# Mutating an antibody Fv against Peptidase B

The target was Peptidase B from Enterobacterales, possibly a single domain of it: MTTETMQITLSHQPADARWGEKALLSTNNDGITIHLTGNGKLGAIQRAARKIDGQGIRQVTLAGEGWGLEQSWAFWQGFRGPKGQRSVEWPQLSADDRQELDRRLKIVDWVRDTINMPAEDLGPEQLRPAPLT

The starting Fv, with heavy (H:) and light (L:) chains each numbered sequentially: VH: EVQLVESGGGLVKPGGSLKLSCAASGFTIKNQNMSWVRQTPEKRLELVAHIGYNGDSTYYPDTVKGRFTISRDNAKNTLYLQMSSLKSEDTAMYYCTRSEFLMFTPDYWGQGTTLTVSS VL: DIVMTQSHKFMSTSVGDRVSITCKASQDIEVDLAWYQQRPGQSPKLLIYSAEVRHTGVPDRFTGSGSGTDFTFTISSVQAEDLAVYYCQQSEDEAYTFGGGTKLEIK

The two are predicted to dock like this:
């Protein structure tokens, strides 16, 4: 059984005319490109990831230039869903950046493990984080 | 030639169930985003069910969630909509639609099949 | 849900006139906006996607513009066969929604 992983790249150039020059996303034979031509580039990555998740894509590789810690984290925030498993092959990051990414990922998993808590007890960054190891 | 042909519409009493089918030809529904969009007697267009290109994602608006189920059979090149607990508000023309990968823009629509929910 | 509002339900025009139909989104959808034509007795037909890109085979008289929340669909020289209802649709994700439609009547 073969599992296909979608390659996701970043570009600061507009998409081809077929997609519209202002389009956020385009595709080619190698995968999907996120076009970062406007303001708020981390927000654009997050919105793009949400659209990619909306296609039903569950396994991706963050490929090519521009995937630092904050860009990778922004993608995860949009790609993670309320349910189901997702897989991201992360870019090569510095040891410090990878440790920080892993710390953030553990906090999100901890929040998900508490998903049965009443909604009024959950806040965005206000939950007391579990100890990191 | 791309064709989408809906069938299975009819008259149903409130609380009833009905299953719509959409036979596709001229393309394979595998790797396509497929949806059911209805048009009410007031001519409003409403998405009622969406299934992603690989089948791993479905979406239903709150108005039909829990009552409608979209499914596909890629081997038969057919899309389905199972509807239950039907209400008079579900009366509409039901269209089968296709959007290409990475697109949420229906570029092909069938001719539609009519559902009437009435006592 | 993203609400799409077409403020005019009806518009009257004459053959040869320029007409514009507007659509407003309840939130920023960038250029994720499509326009459809539905002639009497027919299914909707895609005319414009990505706010300004014409679908294959759509005549040049049909154009789209806008971004963010405010979008415009223009017919530069109306023809008799353009009698139809025109719908906008946000295409931001799988939970897409339509405007209420604008019926174009030809005098």
């Amino acid at each position: 059984m073969t599992t296909e992983t979608m390659q996701i790249t970043l570009s600061h150039q507009p998409a081809d005319a077929r997609w519209g020059e202002k389009a956020l996303l385009s595709t080619n034979n190698d995968g999907i490109t996120i076009h970062l031509t406007g303001n708020g580039k981390l927000g654009a990555i997050q919105r793009a990831a949400r659209k990619i998740d909306g296609q039903g894509i569950r396994q991706v590789t963050l490929a090519g230039e521009g995937w630092g810690l904050e860009q990778s984290w922004a993608f995860w925030q949009g790609f993670r869903g309320p349910k189901g498993q997702r897989s991201v092959e992360w870019p090569q990051l510095s040891a410090d950046d990878r440790q920080e990414l892993d710390r953030r990922l553990k906090i999100v998993d901890w929040v998900r493990d508490t998903i049965n808590m009443p909604a009024e007890d959950l806040g965005p960054e206000q939950l007391r984080p579990a100890p990191l190891t | 030639e791309v064709q989408l042909v809906e069938s299975g519409g009819g008259l149903v009493k409130p609380g009833g169930s009905l299953k719509l089918s959409c036979a596709a030809s001229g393309f394979t529904i595998k790797n396509q985003n497929m949806s059911w969009v209805r048009q009410t007697p007031e001519k409003r267009l409403e998405l009622v069910a969406h299934i992603g290109y690989n089948g791993d994602s479905t979406y239903y608006p709150d108005t039909v969630k829990g009552r409608f189920t979209i499914s596909r059979d890629n081997a038969k090149n057919t899309l389905y909509l199972q509807m239950s607990s039907l209400k008079s508000e579900d009366t509409a023309m039901y269209y089968c639609t296709r959007s290409e990968f990475l697109m949420f823009t229906p570029d092909y629509w069938g001719q539609g099949t009519t559902l009437t929910v009435s006592s | 849900d993203i609400v799409m509002t077409q403020s005019h339900k009806f518009m009257s025009t004459s053959v040869g006139d320029r007409v514009s139909i507007t659509c407003k989104a309840s939130q920023d959808i960038e250029v994720d906006l499509a326009w459809y034509q539905q002639r009497p007795g027919q299914s909707p037909k895609l005319l414009i996607y990505s706010a300004e890109v014409r679908h294959t085979g759509v005549p040049d008289r049909f154009t789209g513009s806008g971004s963010g929340t405010d979008f415009t669909f223009t017919i530069s020289s109306v023809q008799a066969e353009d009698l139809a209802v025109y719908y906008c649709q946000q295409s931001e994700d799988e939970a897409y929604t339509f405007g209420g439609g604008t019926k174009l009547e030809i005098k």

All structures here were predicted, and every effect on binding is a computed judgement of the modelled interface, not a measurement.

## H:Tyr53His

In CDR-H2, H:Tyr53 lay against the target's Gln55 and Ile57. With histidine there, the candidate was predicted to bind more weakly, and the starting design remained the incumbent. The smaller ring reached both residues, and the position now hydrogen-bonded to the Gln55 backbone. Perhaps those bonds did not repay the loss of tyrosine's broader surface.

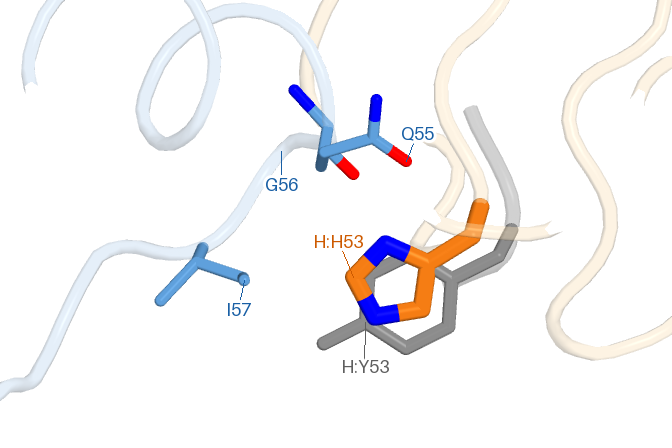
H:Tyr53His beside target Gln55, Gly56 and Ile57, with the old side chain gray, the new one orange and target residues blue. Throughout, dashed lines are the polar contacts of just the one model drawn; the discussion ignores those that don't recur across predictions.

## H:Asn33Gln

H:Asn33, in CDR-H1, hydrogen-bonded to the target's Gln55. Lengthening it to glutamine left predicted affinity about level, and the mutation was not kept. The longer amide made the same bond, suggesting that either length could serve.

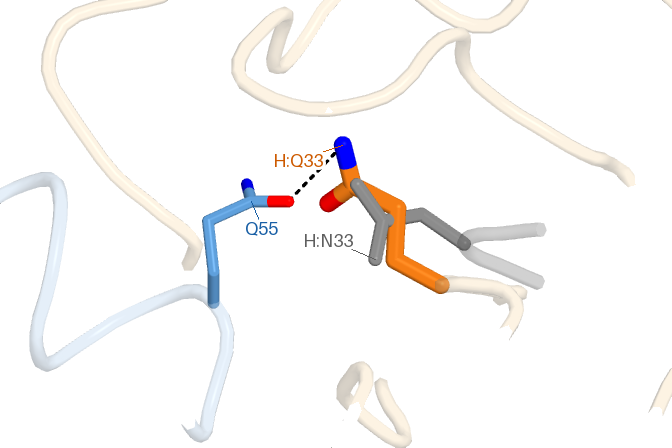
H:Asn33Gln with target Gln55.

## L:Glu30Met

This mutation removed a salt bridge between L:Glu30 of CDR-L1 and Arg47, on a target helix. Predicted affinity rose, and the candidate became the incumbent. Methionine packed against Arg47 and the target's Leu24, while L:Glu92 took up a salt bridge to Arg47 and the L:Asp28 backbone hydrogen-bonded to it. The likely gain was nonpolar contact, with neighbours still satisfying the arginine's charge.

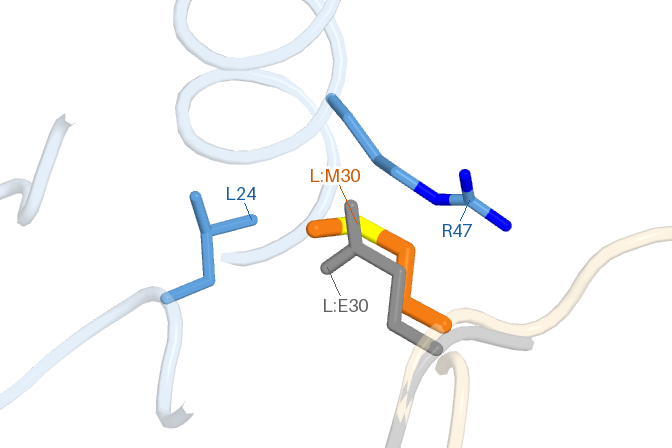
L:Glu30Met with target Leu24 and Arg47.

## H:Asn54Ser and L:Met30Glu

H:Asn54, in CDR-H2, hydrogen-bonded to the backbone of the target's Gly56, and L:Met30 rested on Leu24 and Arg47. Replacing both gave a candidate inferior by the score, so the incumbent stood. Serine only grazed the target. Glutamate restored its salt bridge, but the Leu24 contact and the L:Asp28 backbone bond disappeared. Undoing the previous gain could account for this, leaving the serine's effect uncertain.

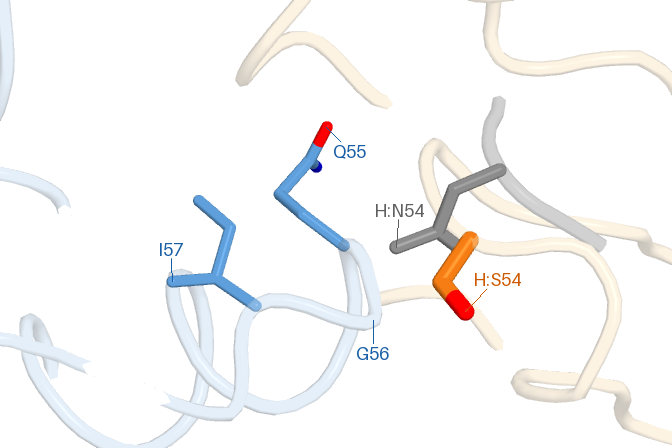
H:Asn54Ser near target Gln55, Gly56 and Ile57.

## H:Gly55Asp

H:Gly55, in CDR-H2, had no lasting contact with the target. Aspartate made little difference to predicted affinity and was set aside. It found no steady partner either, which probably explains the flat result despite small shifts elsewhere.

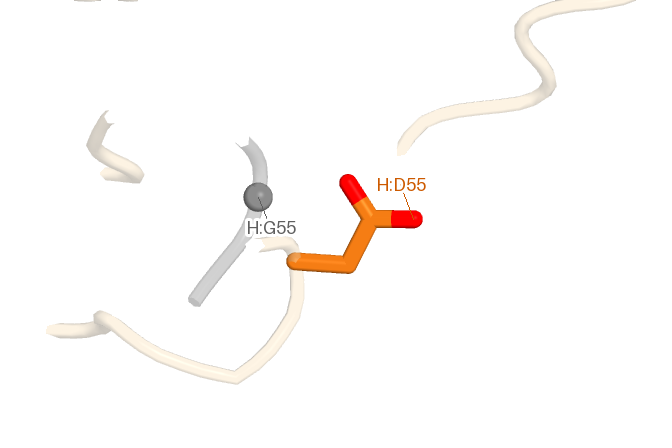
H:Gly55Asp, with no target residue near enough to draw.

## L:Val31Phe

L:Val31, in CDR-L1, leaned on Lys22 in a target loop. The phenylalanine candidate was predicted to bind more weakly and was dropped. The ring still met Lys22, and L:Glu52 gained a salt bridge to that lysine, but L:Ser50 lost its bond to the target's Trp19 backbone and L:Met30 left Leu24. The extra bulk may have unsettled these neighbours.

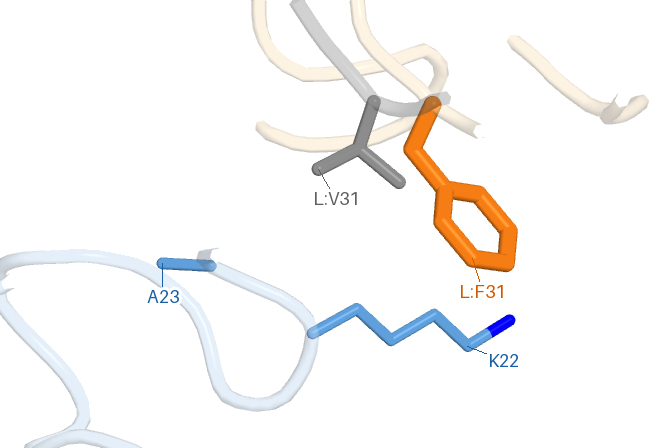
L:Val31Phe beside target Lys22 and Ala23.

## H:Asn33Thr and H:Leu102Trp

H:Asn33 bonded to the target's Gln55. H:Leu102, in CDR-H3, packed against Leu25, Thr27, Ile32 and Gln55, and also bonded to Gln55 through its backbone. The double mutant was about equal by the score and did not displace the incumbent.

Threonine merely packed against Gln55. Tryptophan reached Trp19 and Ile57 and hydrogen-bonded to Thr27, but gave up Leu25, Ile32 and the backbone bond. Gains and losses may have cancelled, though the two mutations could not be separated.

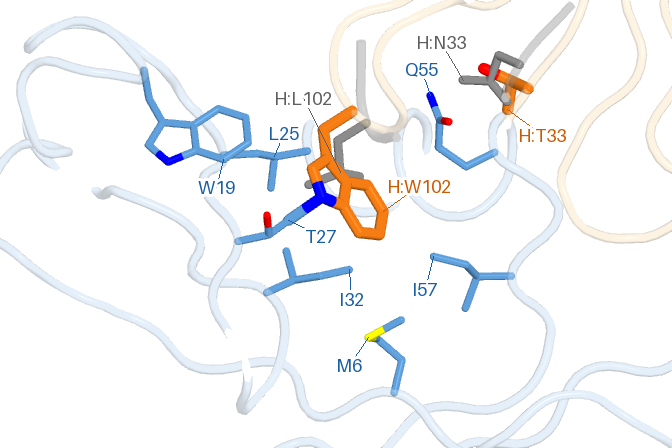
H:Leu102Trp and H:Asn33Thr among target Trp19, Leu25, Thr27, Ile32, Gln55 and Ile57.

## H:Ser57Tyr and L:Val53Ser

H:Ser57, in CDR-H2, hydrogen-bonded to the backbone of the target's Gly54, while L:Val53, in CDR-L2, brushed the stretch from Ala17 to Gly20. Predicted affinity fell sharply, and neither mutation survived.

Tyrosine exchanged the hydrogen bond for packing on Gly56 and Arg58, and the new serine only skimmed Gly20. Both H:Met103 and L:Ser50 lost hold of the target's Trp19. The interface seemed to have loosened in separate places, and either mutation could have been responsible.

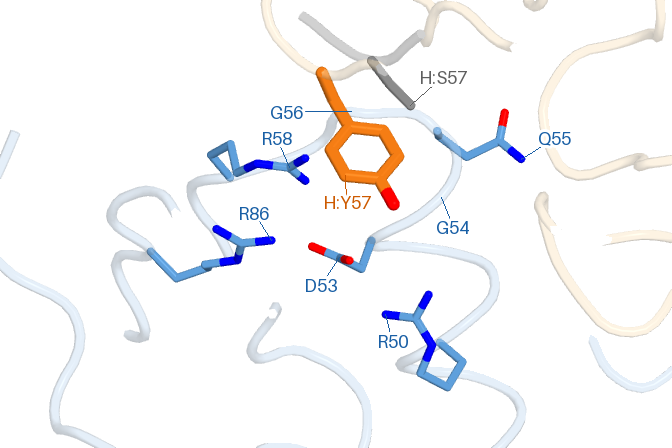
H:Ser57Tyr near target Gly54, Gln55, Gly56 and Arg58.

## H:Phe101Asp

The ring of H:Phe101, in CDR-H3, sat against Thr27 and Ile32 on the target's strands, and against Gln55 and Ile57. Aspartate was inferior by the score and was discarded. It made only glancing contact with Trp19 and Gln55. A short, charged side chain was presumably a poor cover for this largely nonpolar patch.

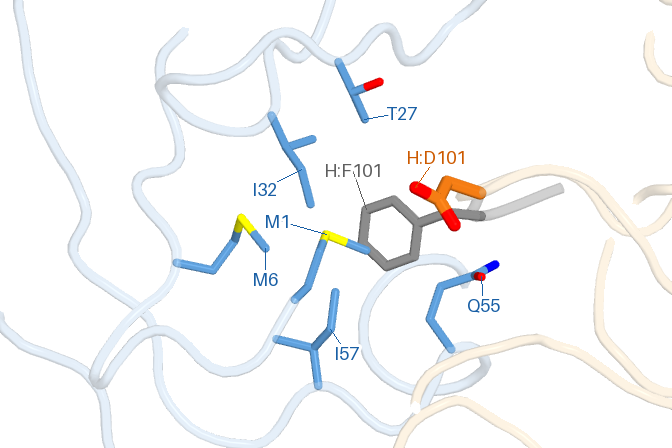
H:Phe101Asp with target Thr27, Ile32, Gln55 and Ile57.

## L:Asp28Gly and L:Val31Ala

In CDR-L1, L:Asp28 held the target's Arg47 by a salt bridge and a backbone hydrogen bond, and L:Val31 touched Lys22. Trimming both lowered predicted affinity, so the incumbent stayed. Glycine kept only the backbone bond, alanine still reached Lys22, and L:Glu52 again paired with that lysine. The missing Arg47 salt bridge was a plausible cost, but so was the smaller side chain at L:31.

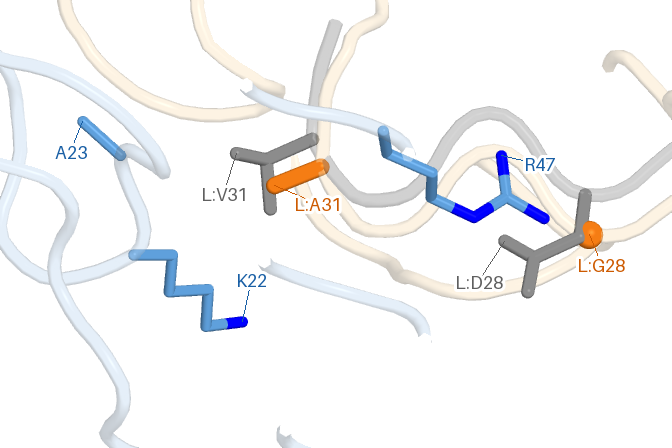
L:Val31Ala and L:Asp28Gly with target Lys22, Ala23 and Arg47.

## L:Glu94His

In the incumbent, L:Glu94 of CDR-L3 only grazed the target's Gly54. Histidine scored much the same and was not adopted. It packed on Gly54 and hydrogen-bonded to its backbone, but these additions apparently counted for little.

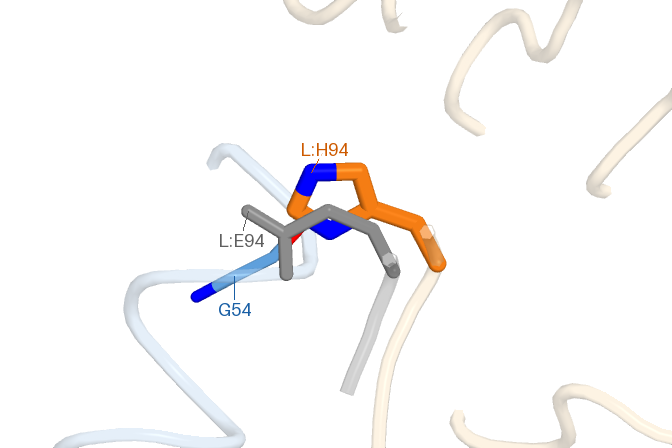
L:Glu94His beside target Gly54.

## H:Phe101Asn

Here a neutral amide replaced the ring that covered the target's Thr27, Ile32, Gln55 and Ile57. The candidate was predicted to bind more weakly, and phenylalanine stayed. Like aspartate, asparagine scarcely reached Trp19 and Gln55. This pointed to lost packing, more than charge, as the problem in both.

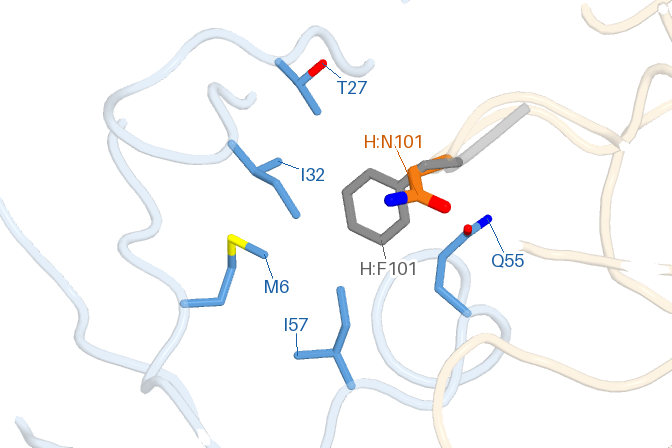
H:Phe101Asn with target Thr27, Ile32, Gln55 and Ile57.

## L:Tyr49Glu

The framework residue L:Tyr49 hydrogen-bonded to the backbone of the target's Arg18. With glutamate, predicted affinity fell, and the incumbent was retained. The new side chain made no stable target contact, even with an arginine nearby, and L:Glu52 came close to the target's like-charged Glu21. Both the lost bond and that repulsion may have contributed.

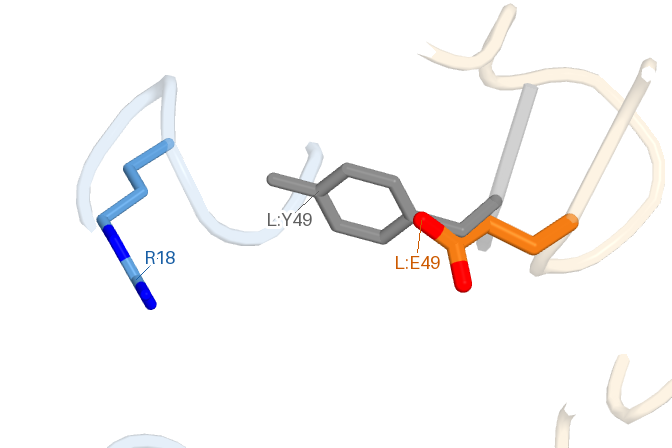
L:Tyr49Glu near target Arg18.

## H:Ser57Glu and L:Met30Gln

H:Ser57 bonded to the target's Gly54 backbone, and L:Met30 lay on Leu24 and Arg47. This pair of mutations was inferior by the score and went no further.

Glutamate traded the Gly54 bond for contact with Gly56 and a salt bridge to Arg58. Glutamine touched Arg47 but not Leu24, and the L:Asp28 backbone bond and L:Glu92 salt bridge to Arg47 were lost. That echoed the earlier return to glutamate at L:30, although the H:57 mutation could share the blame.

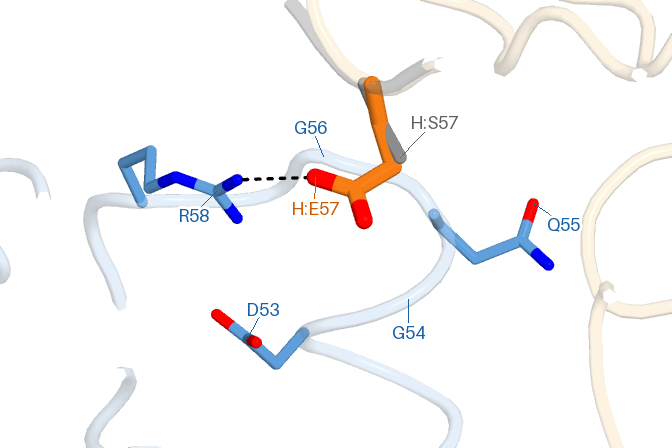
H:Ser57Glu near target Gly54, Gly56 and Arg58.

## H:Asn54Pro

Proline replaced the asparagine that hydrogen-bonded to the target's Gly56 backbone. This candidate was predicted to bind more tightly and took over as the incumbent.

Proline itself only skimmed Gly56 and Ile57. H:Tyr53 exchanged its packing for a backbone hydrogen bond to Gln55, H:Leu102 reached Ile52, and H:Phe101 lost Ile32. These contacts did not clearly explain the gain. Proline restricts the backbone and may have held CDR-H2 in a favorable shape.

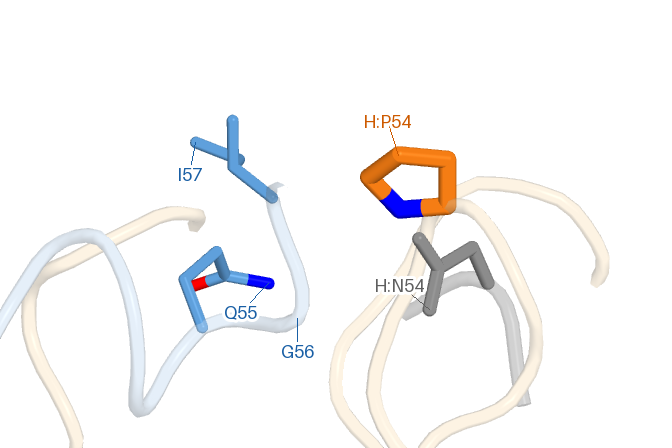
H:Asn54Pro beside target Gln55, Gly56 and Ile57.

## H:Gly55Asp and H:Leu102Ile

H:Gly55 still lacked a steady partner, while H:Leu102 packed on the target's Leu25, Ile32, Ile52 and Gln55. With both mutated, predicted affinity rose, and the candidate became the incumbent.

This time aspartate formed a salt bridge with Arg58, packed on it and Gly56, and bonded to Gly56 backbone to backbone. Isoleucine kept its backbone bond to Gln55 and most of leucine's packing, while Ile32 passed to H:Phe101. Aspartate had been neutral earlier, so the neighbouring proline may have positioned it, but isoleucine was never tested alone and neither mutation could claim the gain.

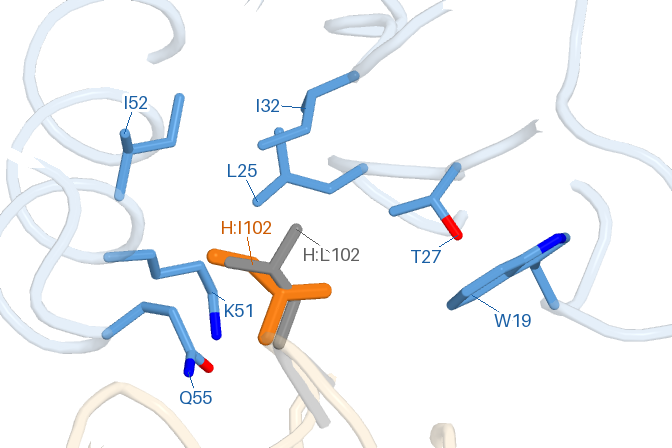
H:Leu102Ile among target Leu25, Thr27, Ile32, Ile52 and Gln55.

## H:Phe101Gly

H:Phe101 now covered the target's Met6, Thr27, Ile32, Gln55 and Ile57. Without its side chain, the candidate was predicted to bind far more weakly, and the incumbent held. Glycine made only faint contact with Trp19 and Thr27, and CDR-H2 lost backbone bonds to Gln55 and Gly56. Removing the ring probably left the patch bare, and glycine's flexibility may have added to the cost.

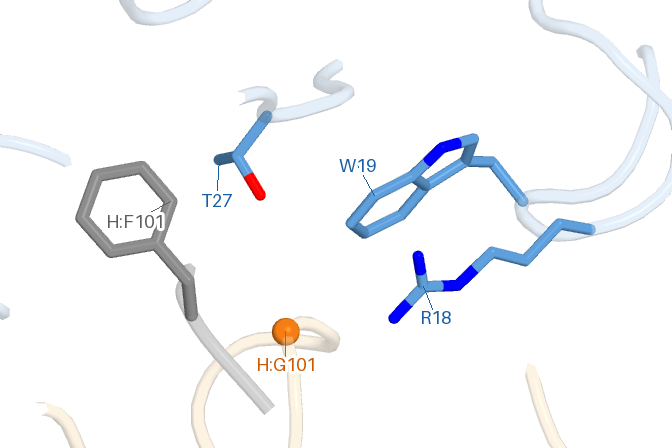
H:Phe101Gly near target Arg18, Trp19 and Thr27, with the old binder laid onto the new pose.

## The final design

The best design carried L:Glu30Met, H:Asn54Pro, H:Gly55Asp and H:Leu102Ile. It was predicted to bind far more tightly than the start, with a confidently modelled interface.

Its sequence was: VH: EVQLVESGGGLVKPGGSLKLSCAASGFTIKNQNMSWVRQTPEKRLELVAHIGYPDDSTYYPDTVKGRFTISRDNAKNTLYLQMSSLKSEDTAMYYCTRSEFIMFTPDYWGQGTTLTVSS VL: DIVMTQSHKFMSTSVGDRVSITCKASQDIMVDLAWYQQRPGQSPKLLIYSAEVRHTGVPDRFTGSGSGTDFTFTISSVQAEDLAVYYCQQSEDEAYTFGGGTKLEIK

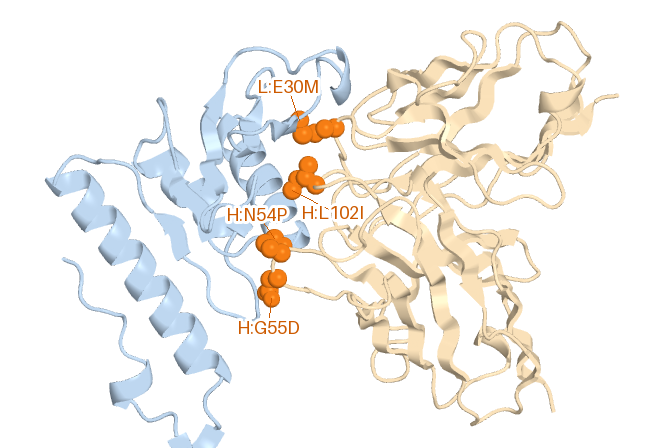
The final complex, with the target pale blue, the binder pale orange and side chains that differ from the start as orange spheres.

## What the predictions favored

Above all, the predictions favored hydrophobic CDR-H3 side chains against the target's strands and the region around Gln55. H:101 needed its large ring over Met6, Thr27, Ile32 and Ile57, as every small or polar replacement scored lower. The best design placed isoleucine at H:102 against Leu25 and Ile52, with H:Met103 on Trp19 and H:Phe104 on Lys51, Gly54 and Gln55.

Around the target's Gln55 to Arg58, the preferred combination was an amide at H:33, tyrosine at H:53, proline at H:54, aspartate at H:55 and serine at H:57. Larger residues at H:57 appeared only in double mutants, which scored lower.

Methionine suited L:30, beside Leu24 and Arg47, better than glutamate did. Acidic side chains met the target's basic ones elsewhere: L:Asp28 with Arg47, L:Asp32 with Lys51, L:Asp93 and L:Glu94 with Arg50, and H:Glu100 with Arg18, though most of these pairings went untested.

The predictions argued against a bulky ring at L:31, an acid in place of L:Tyr49, and disturbing the light chain's bonds to the Arg18 and Trp19 backbone. An added hydrogen bond or salt bridge was no assurance of higher predicted affinity, especially when existing contacts were lost along the way.